The target is a putative transcriptional regulator from Paenibacillus: MIKIKIAEMLGKHKMSRKDLAEATGIRQATVGLLYNEEIKRIEVEWLDKICKVFNCSLTDIIDYYPDDMITEESSYVLQNNKLEEQPHLKRIIRTNE

The starting binder is an antibody Fv, numbered sequentially along each chain: VH: QVQLVQSGAEVKKPGSSVKVSCKASGYTFTDHHLNWVRQAPGQGLEYLGIILPNFGLTNYNEKFKGRVTITADKSTSTAYMELSSLRSEDTAVYYCARSDNLDDDGDYSIAVWGQGTMVTVSS VL: DVVMTQSPLSLPVTLGQPASISCRSSQSLLDDKGTSYLYWFQQRPGQSPRRLIYQASNRDSGVPDRFSGSGSGTDFTLKISRVEAEDVGVYYCMQDWQMPYTFGQGTKLEIK

The predicted pose of the binder on its target:
């Protein structure tokens, strides 16, 4: 599934939805859909502007998790045969990375 | 008491630049955003852009992008608007305007205005 | 850009009579919570603009209750129930729903 992370990034930066709309020039309606994870279509230009505002990478605002690899228990990641909690992420465990 | 005090009137030649200052007092400078708006003689209001001082972010009306630069100096609580490549059509009163919070949900809007700065562009 | 259209552009009014100013936006200013992002400003002769109404219908602190705003979405109205001499000036509607912010052309209110 595709995960849109705008709400958590706004929280991390203590930024309102209006602040993001003002800084990026993206319509407040669109920022609202991004925030609520209800958006159906995304313009590449929006992703560029949002990443510049947050000074972050694309995967900080939108990421892909294969459905067969996402569970409530996926908050834990195996590293060196040891489980390590990552409570802010539901993740794909990447091989060779 | 919240105040926005702008720099004095300027007379400029076409092709030059102007930099208008807006000194804020009576509040914590980074708690509010500042906007720039202009008004040509006998005309309506035209939006130039915004600075979000707490984030160090700006956005400009696309009509003026490439000619307008908005900056802020937090240590002096002063915002600046610079307009380059001046034309006679840029003759206007330039206002800085502070956004005030409207509720606890992060809504705000332009409320407090500076006194305005007349910029005249003539040969 | 969102186009804001005011009517009338010139409004002569007899002192003590009501006045009404219309503002129409080219796009809806209504959010998912029912808030319309429409604002009214007054500019007295030789002065900076002053905000009267925020979010279509809310009167700012210190604004006389003879001023009221109404409307939603695309059609908005500013009313003055009894015009006073101090009300002379130009009135602007503004939207901040979408950058760039845009203003109506202004309505010049004059006493007959």
């Amino acid at each position: 599934m595709i995960k849109i992370k705008i709400a958590e990034m706004l929280g991390k930066h203590k930024m309102s939805r209006k602040d993001l709309a003002e800084a990026t020039g993206i319509r407040q309606a669109t920022v609202g859909l991004l925030y609520n994870e209800e958006i159906k279509r995304i313009e590449v230009e929006w992703l560029d502007k949002i990443c510049k505002v947050f000074n972050c990478s694309l995967t900080d605002i939108i990421d892909y998790y294969p459905d067969d690899m996402i569970t409530e228990e996926s908050s834990y990641v195996l590293q060196n045969n040891k489980l390590e909690e990552q409570p802010h992420l539901k993740r794909i465990i990447r091989t060779n990375e | 008491q919240v105040q926005l005090v702008q720099s004095g009137a300027e007379v400029k030649k076409p092709g030059s630049s102007v930099k208008v200052s807006c000194k804020a007092s009576g509040y914590t400078f980074t708690d509010h955003h500042l906007n720039w708006v202009r008004q040509a003689p006998g005309q309506g209001l035209e939006y130039l852009g915004i600075i979000l001082p707490n984030f160090g972010l700006t956005n400009y009306n696309e009509k003026f992008k490439g000619r307008v630069t908005i900056t802020a100096d937090k240590s002096t609580s002063t915002a600046y608007m610079e307009l380059s490549s001046l034309r006679s059509e840029d003759t206007a009163v330039y206002y800085c305007a502070r956004s005030d919070n409207l509720d606890d949900d992060g809504d705000y809007s332009i409320a407090v205005w500076g006194q305005g700065t007349m910029v005249t562009v003539s040969s | 850009d969102v186009v804001m259209t005011q009517s009338p552009l010139s409004l002569p009014v007899t002192l003590g009579q009501p006045a009404s100013i219309s503002c129409r936006s080219s796009q809806s200013l209504l959010d998912d919570k029912g808030t319309s992002y429409l604002y009214w400003f007054q500019q007295r002769p030789g002065q900076s603009p002053r905000r009267l109404i925020y979010q279509a219908s809310n009167r700012d602190s210190g604004v006389p209750d003879r001023f009221s705003g109404s409307g939603s979405g695309t059609d908005f109205t500013l009313k003055i129930s009894r015009v006073e001499a101090e009300d002379v000036g130009v009135y602007y509607c503004m939207q901040d729903w979408q950058m760039p912010y845009t203003f109506g052309q202004g309505t010049k209110l004059e006493i007959k």

All structures and binding outcomes described here are predicted by computation, not measured.

## Round 1: heavy-chain 57 and 108

Heavy-chain leucine 57 changes to isoleucine, and tyrosine 108 to glutamine. Leu57 rests on target Ala23 and Val53. Tyr108 lies against target Lys18, Asp19 and Glu22, hydrogen bonding to Asp19 and, through its backbone, to Lys18.

With these substitutions, the binder is predicted to bind about equally well, so the starting design stays. Ile57 keeps leucine's contacts, while Gln108 keeps only the backbone bond. New contacts, including a hydrogen bond from heavy-chain Asp107 to target Ser16, may compensate.

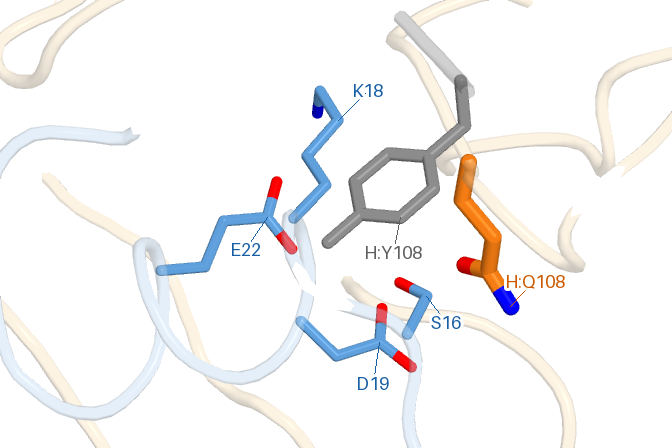
Heavy-chain tyrosine 108 (gray) to glutamine (orange), with target Ser16, Lys18, Asp19 and Glu22 in blue. In every panel, a dashed line is a polar contact in that particular model; the text goes by what most predictions agree on, which may be fewer bonds.

## Round 2: heavy-chain 33 and 108

Heavy-chain histidine 33 and tyrosine 108 both change to phenylalanine. His33 only grazes target Asp19, to which Tyr108 hydrogen bonds.

In prediction, this variant performs far worse than the best design so far, and no reliable pose emerges. Phenylalanine's side chain cannot donate a hydrogen bond, so these rings may suit the acidic surface poorly, though neither can be blamed alone.

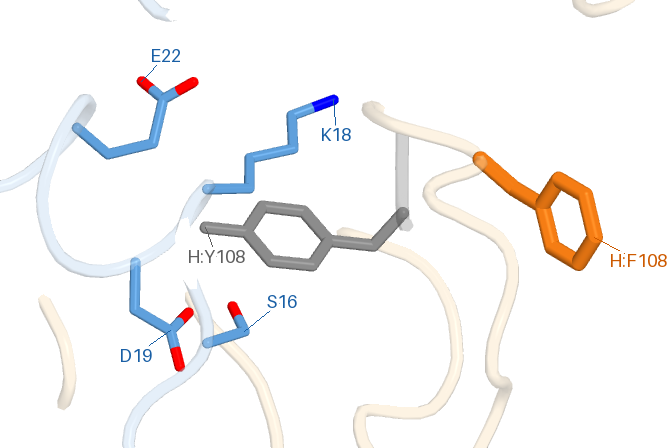
Heavy-chain tyrosine 108 to phenylalanine, overlaid on the earlier design's pose, with target Ser16, Lys18, Asp19 and Glu22.

## Round 3: heavy-chain 52 and light-chain 101

Heavy-chain leucine 52, which touches target Asp19, changes to proline. Light-chain tyrosine 101, which lies against target Glu22 and hydrogen bonds to it, changes to arginine.

The prediction, in brief, is far worse. The binder cannot be placed with confidence, leaving no contacts to interpret. Proline may distort its loop, and flexible arginine may be a poor replacement for a ring despite its complementary charge.

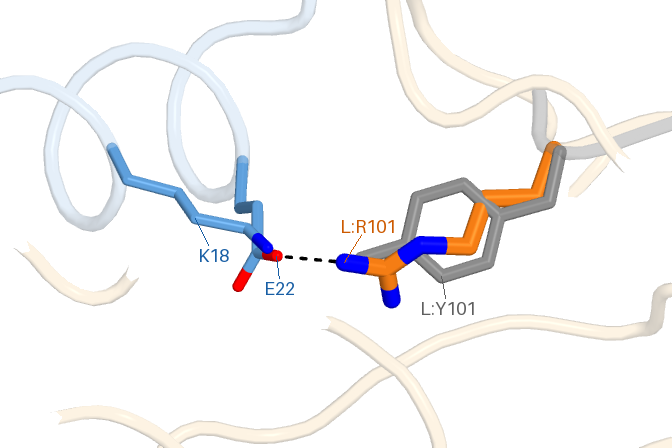
Light-chain tyrosine 101 to arginine, with target Lys18 and Glu22.

## Round 4: heavy-chain 33 and light-chain 99

Heavy-chain histidine 33 changes to glutamate, and light-chain methionine 99 to asparagine. His33 brushes target Asp19, and Met99 brushes target Ala21, Glu22 and Gly25.

If both substitutions are made, binding is expected to be worse. Asn99 gains hydrogen bonds to Glu22, but Glu33 puts a negative charge beside Asp19, which loses contact with heavy-chain Phe55. The repulsion probably outweighs the new bonds.

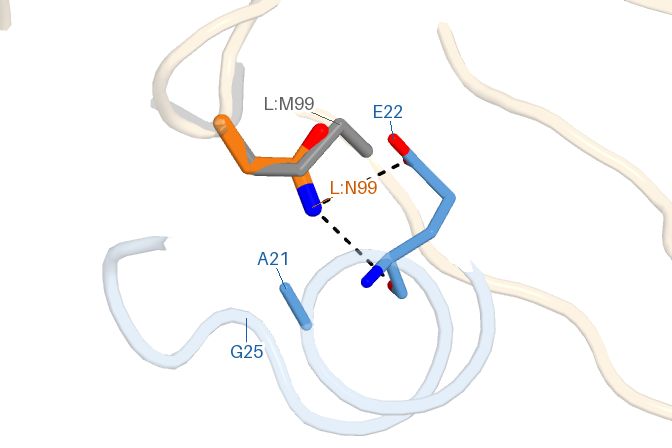
Light-chain methionine 99 to asparagine, with target Ala21, Glu22 and Gly25.

## Round 5: light-chain 98

Light-chain glutamine 98 changes to tryptophan. Gln98 sits against target Arg27 and hydrogen bonds to it.

The modelled variant performs far worse than the best design so far and has no dependable pose. This substitution stands alone, so the loss belongs to it. The bulky ring probably cannot reproduce glutamine's polar fit against Arg27.

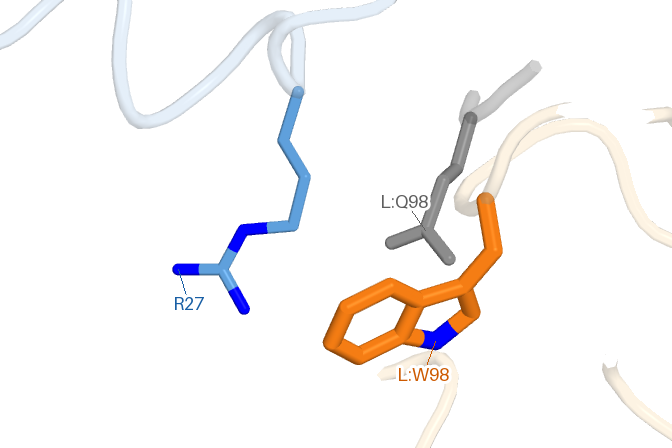
Light-chain glutamine 98 to tryptophan, with target Arg27.

## Round 6: heavy-chain 107 and 108

Heavy-chain aspartate 107 changes to asparagine, and tyrosine 108 to histidine. Asp107 hardly reaches target Lys18, while Tyr108 spans target Lys18, Asp19 and Glu22.

In a word, the prediction is better, and both substitutions are carried forward. Asn107 makes no consistent target contact. His108 keeps the backbone bond to Lys18 and the packing against Lys18 and Glu22, but hydrogen bonds to Glu22 instead of Asp19. A smaller polar ring may fit better here, although the substitutions' effects cannot be separated.

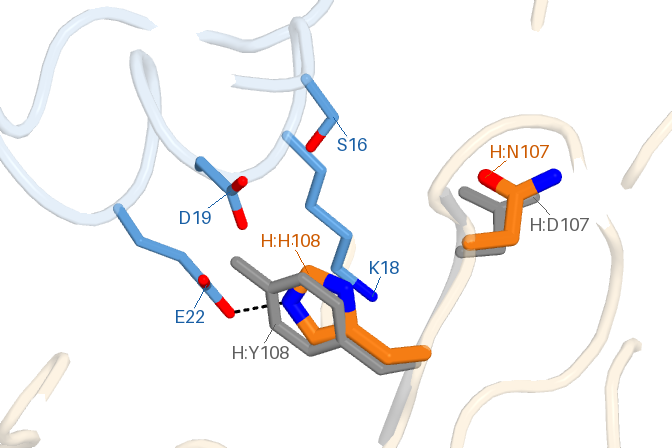
Heavy-chain tyrosine 108 to histidine and aspartate 107 to asparagine, with target Ser16, Lys18, Asp19 and Glu22.

## Round 7: heavy-chain 33

Heavy-chain histidine 33 changes to asparagine. In the best design so far, His33 now hydrogen bonds to target Asp19 and Glu22.

With this substitution, the binder is predicted to bind better, and Asn33 is kept. It bonds to the same residues, and heavy-chain Leu52 gains contact with target Ala23. The compact amide may satisfy both carboxylates while letting its neighbours settle closer.

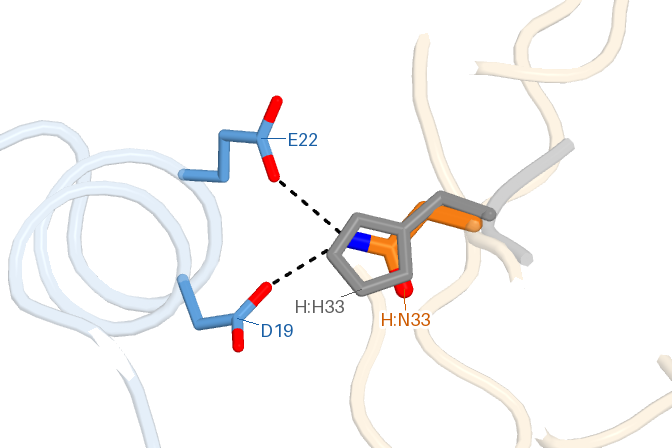
Heavy-chain histidine 33 to asparagine, with target Asp19 and Glu22.

## Round 8: heavy-chain 52

Heavy-chain leucine 52, resting on target Asp19 and Ala23, changes to valine.

This variant is computed to perform far worse than the best design so far. Val52 only skims target Glu22 and Ala23. Despite some gains elsewhere, heavy-chain Asn33 and Phe55 lose their hold on Asp19, and heavy-chain Leu57 leaves target Val53. Valine seems too short to support this arrangement.

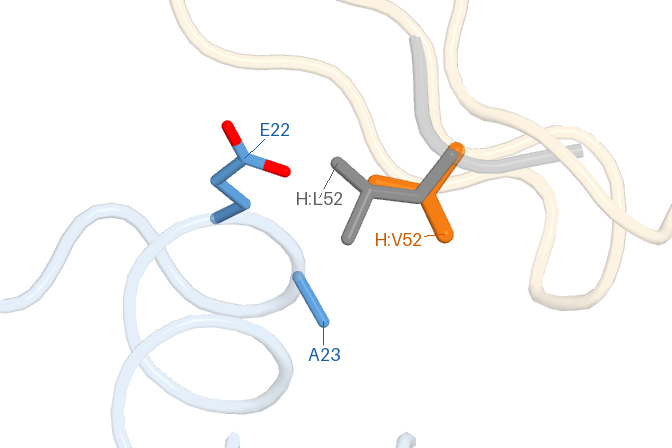
Heavy-chain leucine 52 to valine, with the earlier binder overlaid on the new pose beside target Glu22 and Ala23.

## Round 9: heavy-chain 52 and light-chain 96

Heavy-chain leucine 52 changes to isoleucine, and light-chain aspartate 96 to glutamate. Leu52 touches target Asp19 and Ala23. Asp96 forms a salt bridge with target Lys18 and a backbone hydrogen bond to target Gln28.

Summed up, the predicted result is worse. Ile52 trades Asp19 for target Glu22. Glu96 keeps the salt bridge but nears Glu22's negative charge, and the backbone bonds from light-chain 96 and Trp97 to Gln28 disappear. Either the altered branching or the longer acid could be responsible.

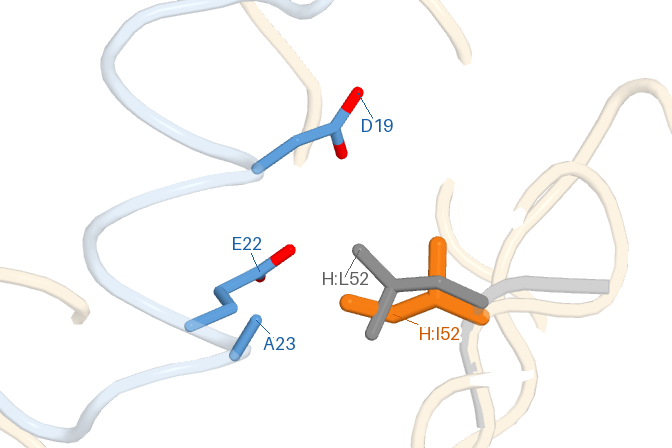
Heavy-chain leucine 52 to isoleucine, with target Asp19, Glu22 and Ala23.

## Round 10: heavy-chain 106 and 108

Heavy-chain glycine 106 and histidine 108 both change to threonine. Gly106 grazes target Ser16 and Lys18, while His108 engages target Lys18 and Glu22.

If both are made, the binder is expected to bind worse. Thr108 still touches Lys18 but loses histidine's hydrogen bonds and its contact with Glu22. Target Arg17 gains packing from Thr106 and a salt bridge with heavy-chain Asp105, apparently too little to compensate.

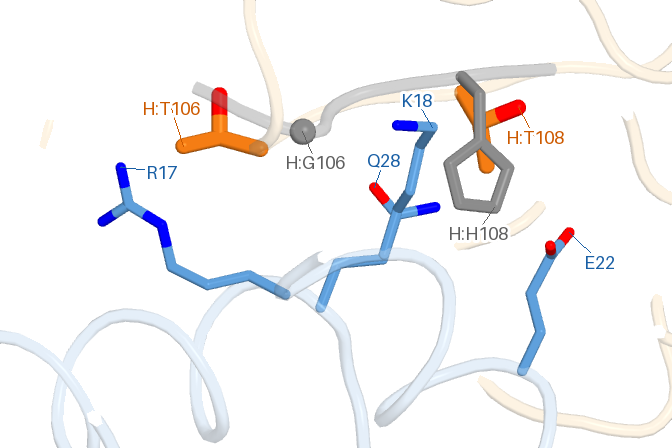
Heavy-chain histidine 108 and glycine 106 to threonine, with the earlier binder overlaid on the new pose beside target Arg17, Lys18, Glu22 and Gln28.

## Round 11: heavy-chain 57

Heavy-chain leucine 57, which lies against target Ala23 and Val53, changes to asparagine.

In prediction, the variant performs about on par with the best design so far, and Leu57 stays. Asn57 keeps Ala23 but loses Val53. That hydrophobic contact may matter little, or a new backbone bond from heavy-chain Gly106 to target Ser16 may offset its loss.

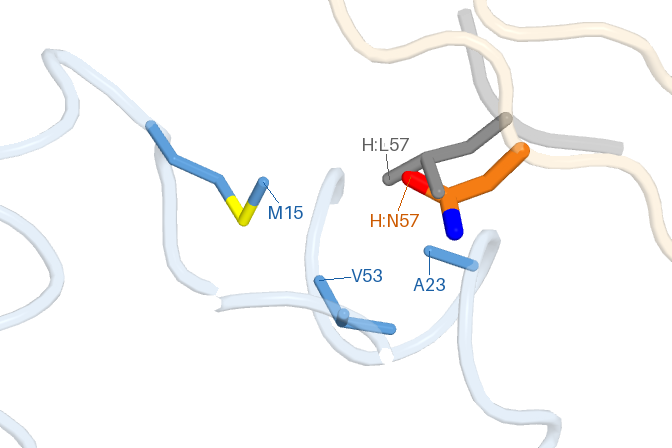
Heavy-chain leucine 57 to asparagine, with target Met15, Ala23 and Val53.

## Round 12: heavy-chain 57 and light-chain 96

Heavy-chain leucine 57 changes to valine, and light-chain aspartate 96 to serine. Leu57 touches target Ala23 and Val53, while Asp96 pairs with target Lys18 and bonds to target Gln28.

Put briefly, the computed outcome is far worse. Val57 retains only Ala23. Ser96 hydrogen bonds to Lys18, but the salt bridge and the bond to Gln28 are gone. Since round 11 tolerates losing Val53, removing aspartate is the likelier cause.

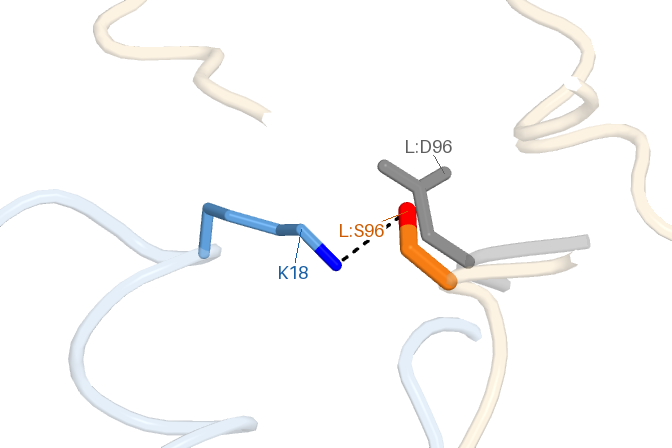
Light-chain aspartate 96 to serine, with target Lys18.

## Round 13: heavy-chain 52 and 57

Heavy-chain leucine 52 changes to tyrosine, and leucine 57 to isoleucine. Together these leucines cover target Asp19, Ala23 and Val53.

With this pair, binding is predicted to be far worse, and no trustworthy pose results. Ile57 appears in round 1 without evident harm, so suspicion falls on Tyr52, whose ring may be too large for the space.

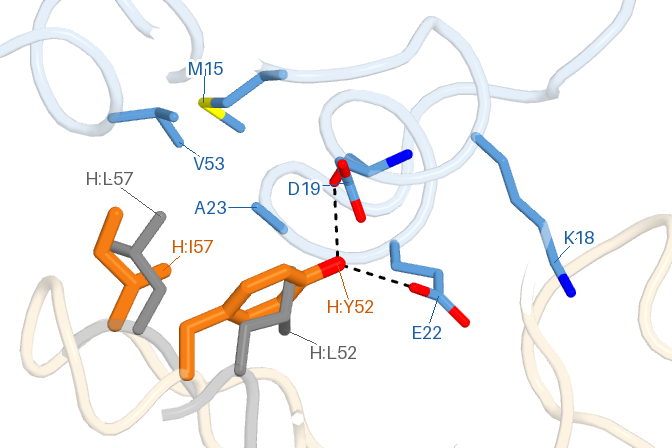
Heavy-chain leucine 52 to tyrosine and leucine 57 to isoleucine, with target Met15, Lys18, Asp19, Glu22, Ala23 and Val53.

## Round 14: heavy-chain 107 and 108

Heavy-chain asparagine 107 changes to aspartate, and histidine 108 to tyrosine, restoring the starting residues. Asn107 has no stable target partner, while His108 contacts target Lys18 and Glu22.

The modelled variant performs worse than the best design so far. Asp107 gains a salt bridge with Lys18, but Tyr108 holds Lys18 without engaging Glu22. Together with round 6, this suggests that histidine's bond to Glu22 is valuable.

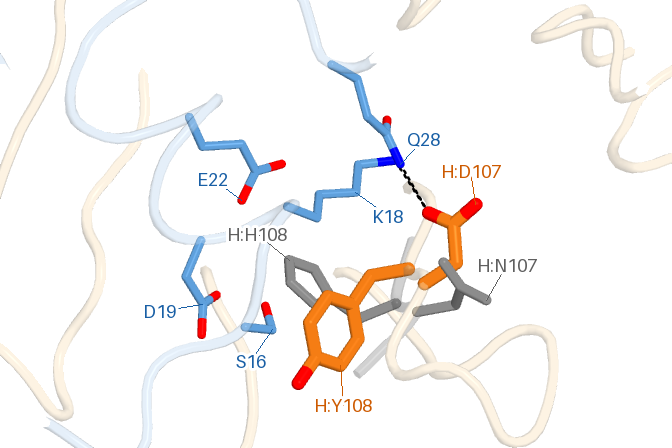
Heavy-chain histidine 108 to tyrosine and asparagine 107 to aspartate, with target Ser16, Lys18, Asp19, Glu22 and Gln28.

## Round 15: light-chain 27 and 37

Light-chain glutamine 27 changes to tyrosine, and tyrosine 37 to histidine. Gln27 just reaches target Arg27, and Tyr37 brushes target Lys18 and Gln28.

The one-word prediction is better, and both substitutions are kept. Tyr27 still only grazes Arg27, and His37 only grazes Gln28. These contacts do not explain the gain or show which substitution supplies it.

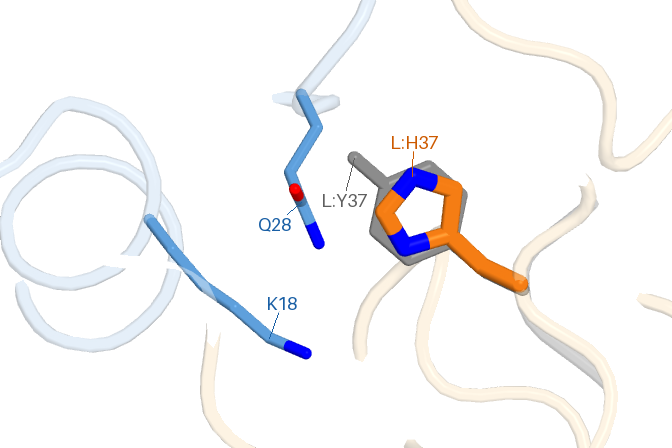
Light-chain tyrosine 37 to histidine, with target Lys18 and Gln28.

## Round 16: heavy-chain 55 and light-chain 96

Heavy-chain phenylalanine 55 changes to tyrosine, and light-chain aspartate 96 to glutamine. Phe55 rests on target Lys14, Met15 and Asp19, while Asp96 holds target Lys18 and Gln28.

If these substitutions are made, the binder is expected to bind worse. Tyr55 stays against Met15 and Asp19 and hydrogen bonds to the backbone of Lys14. Gln96 offers only a backbone bond to Lys18. As in round 12, the missing salt bridge is a plausible cause, though it is not tested alone.

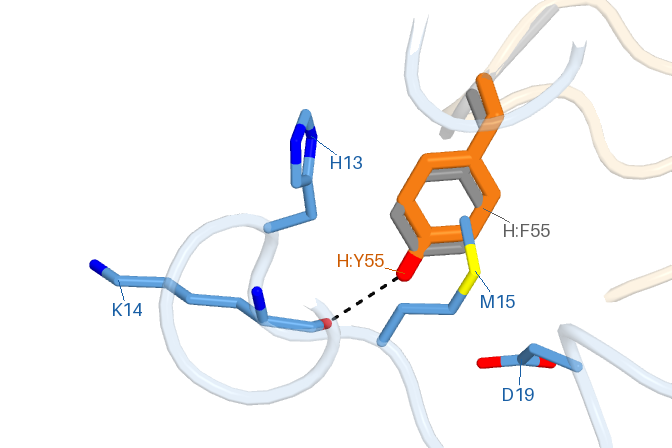
Heavy-chain phenylalanine 55 to tyrosine, with target His13, Lys14, Met15 and Asp19.

## What the predictions favor

The best design overall comes from round 15 and carries heavy-chain Asn33, Asn107 and His108 with light-chain Tyr27 and His37. It has a confidently modelled interface and is predicted to bind far better than the starting design.

Its sequence is: VH: QVQLVQSGAEVKKPGSSVKVSCKASGYTFTDHNLNWVRQAPGQGLEYLGIILPNFGLTNYNEKFKGRVTITADKSTSTAYMELSSLRSEDTAVYYCARSDNLDDDGNHSIAVWGQGTMVTVSS VL: DVVMTQSPLSLPVTLGQPASISCRSSYSLLDDKGTSHLYWFQQRPGQSPRRLIYQASNRDSGVPDRFSGSGSGTDFTLKISRVEAEDVGVYYCMQDWQMPYTFGQGTKLEIK

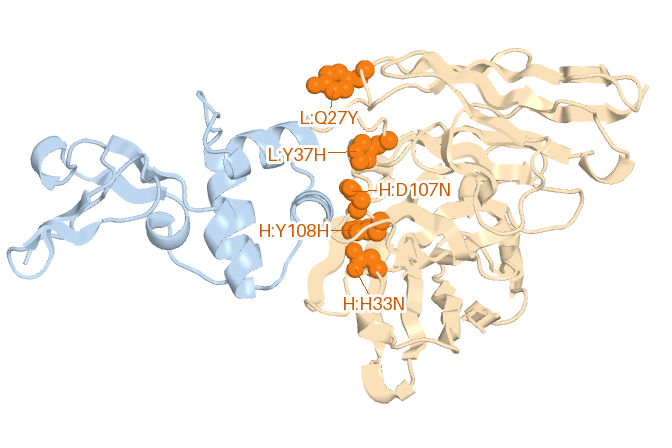
The final complex, with the target pale blue, the binder pale orange and side chains that differ from the start as orange spheres.

The predictions favor a binder that complements the target's charged helical patch of Lys18, Asp19 and Glu22. The acids are best met by compact hydrogen-bond donors, asparagine at heavy-chain 33 and histidine at heavy-chain 108, with heavy-chain Asn59 and light-chain Tyr101 also bonding to Glu22. Target Lys18 appears to prefer a short acid, aspartate, at light-chain 96.

Around this patch, the favored packing comes from heavy-chain Leu52 on target Asp19 and Ala23, heavy-chain Phe55 on target Lys14, Met15 and Asp19, and light-chain Trp97 on target Gln28 and Ala29. A polar glutamine at light-chain 98 suits target Arg27. Heavy-chain 57 seems more forgiving, and light-chain Tyr27 and His37 are favored together for reasons that remain unclear.

The predictions argue most directly against valine at heavy-chain 52 and tryptophan at light-chain 98. Paired substitutions also caution against other shapes at heavy-chain 52, an acid beside target Asp19, nonpolar rings at heavy-chain 33 and 108, and lengthening or neutralizing light-chain Asp96.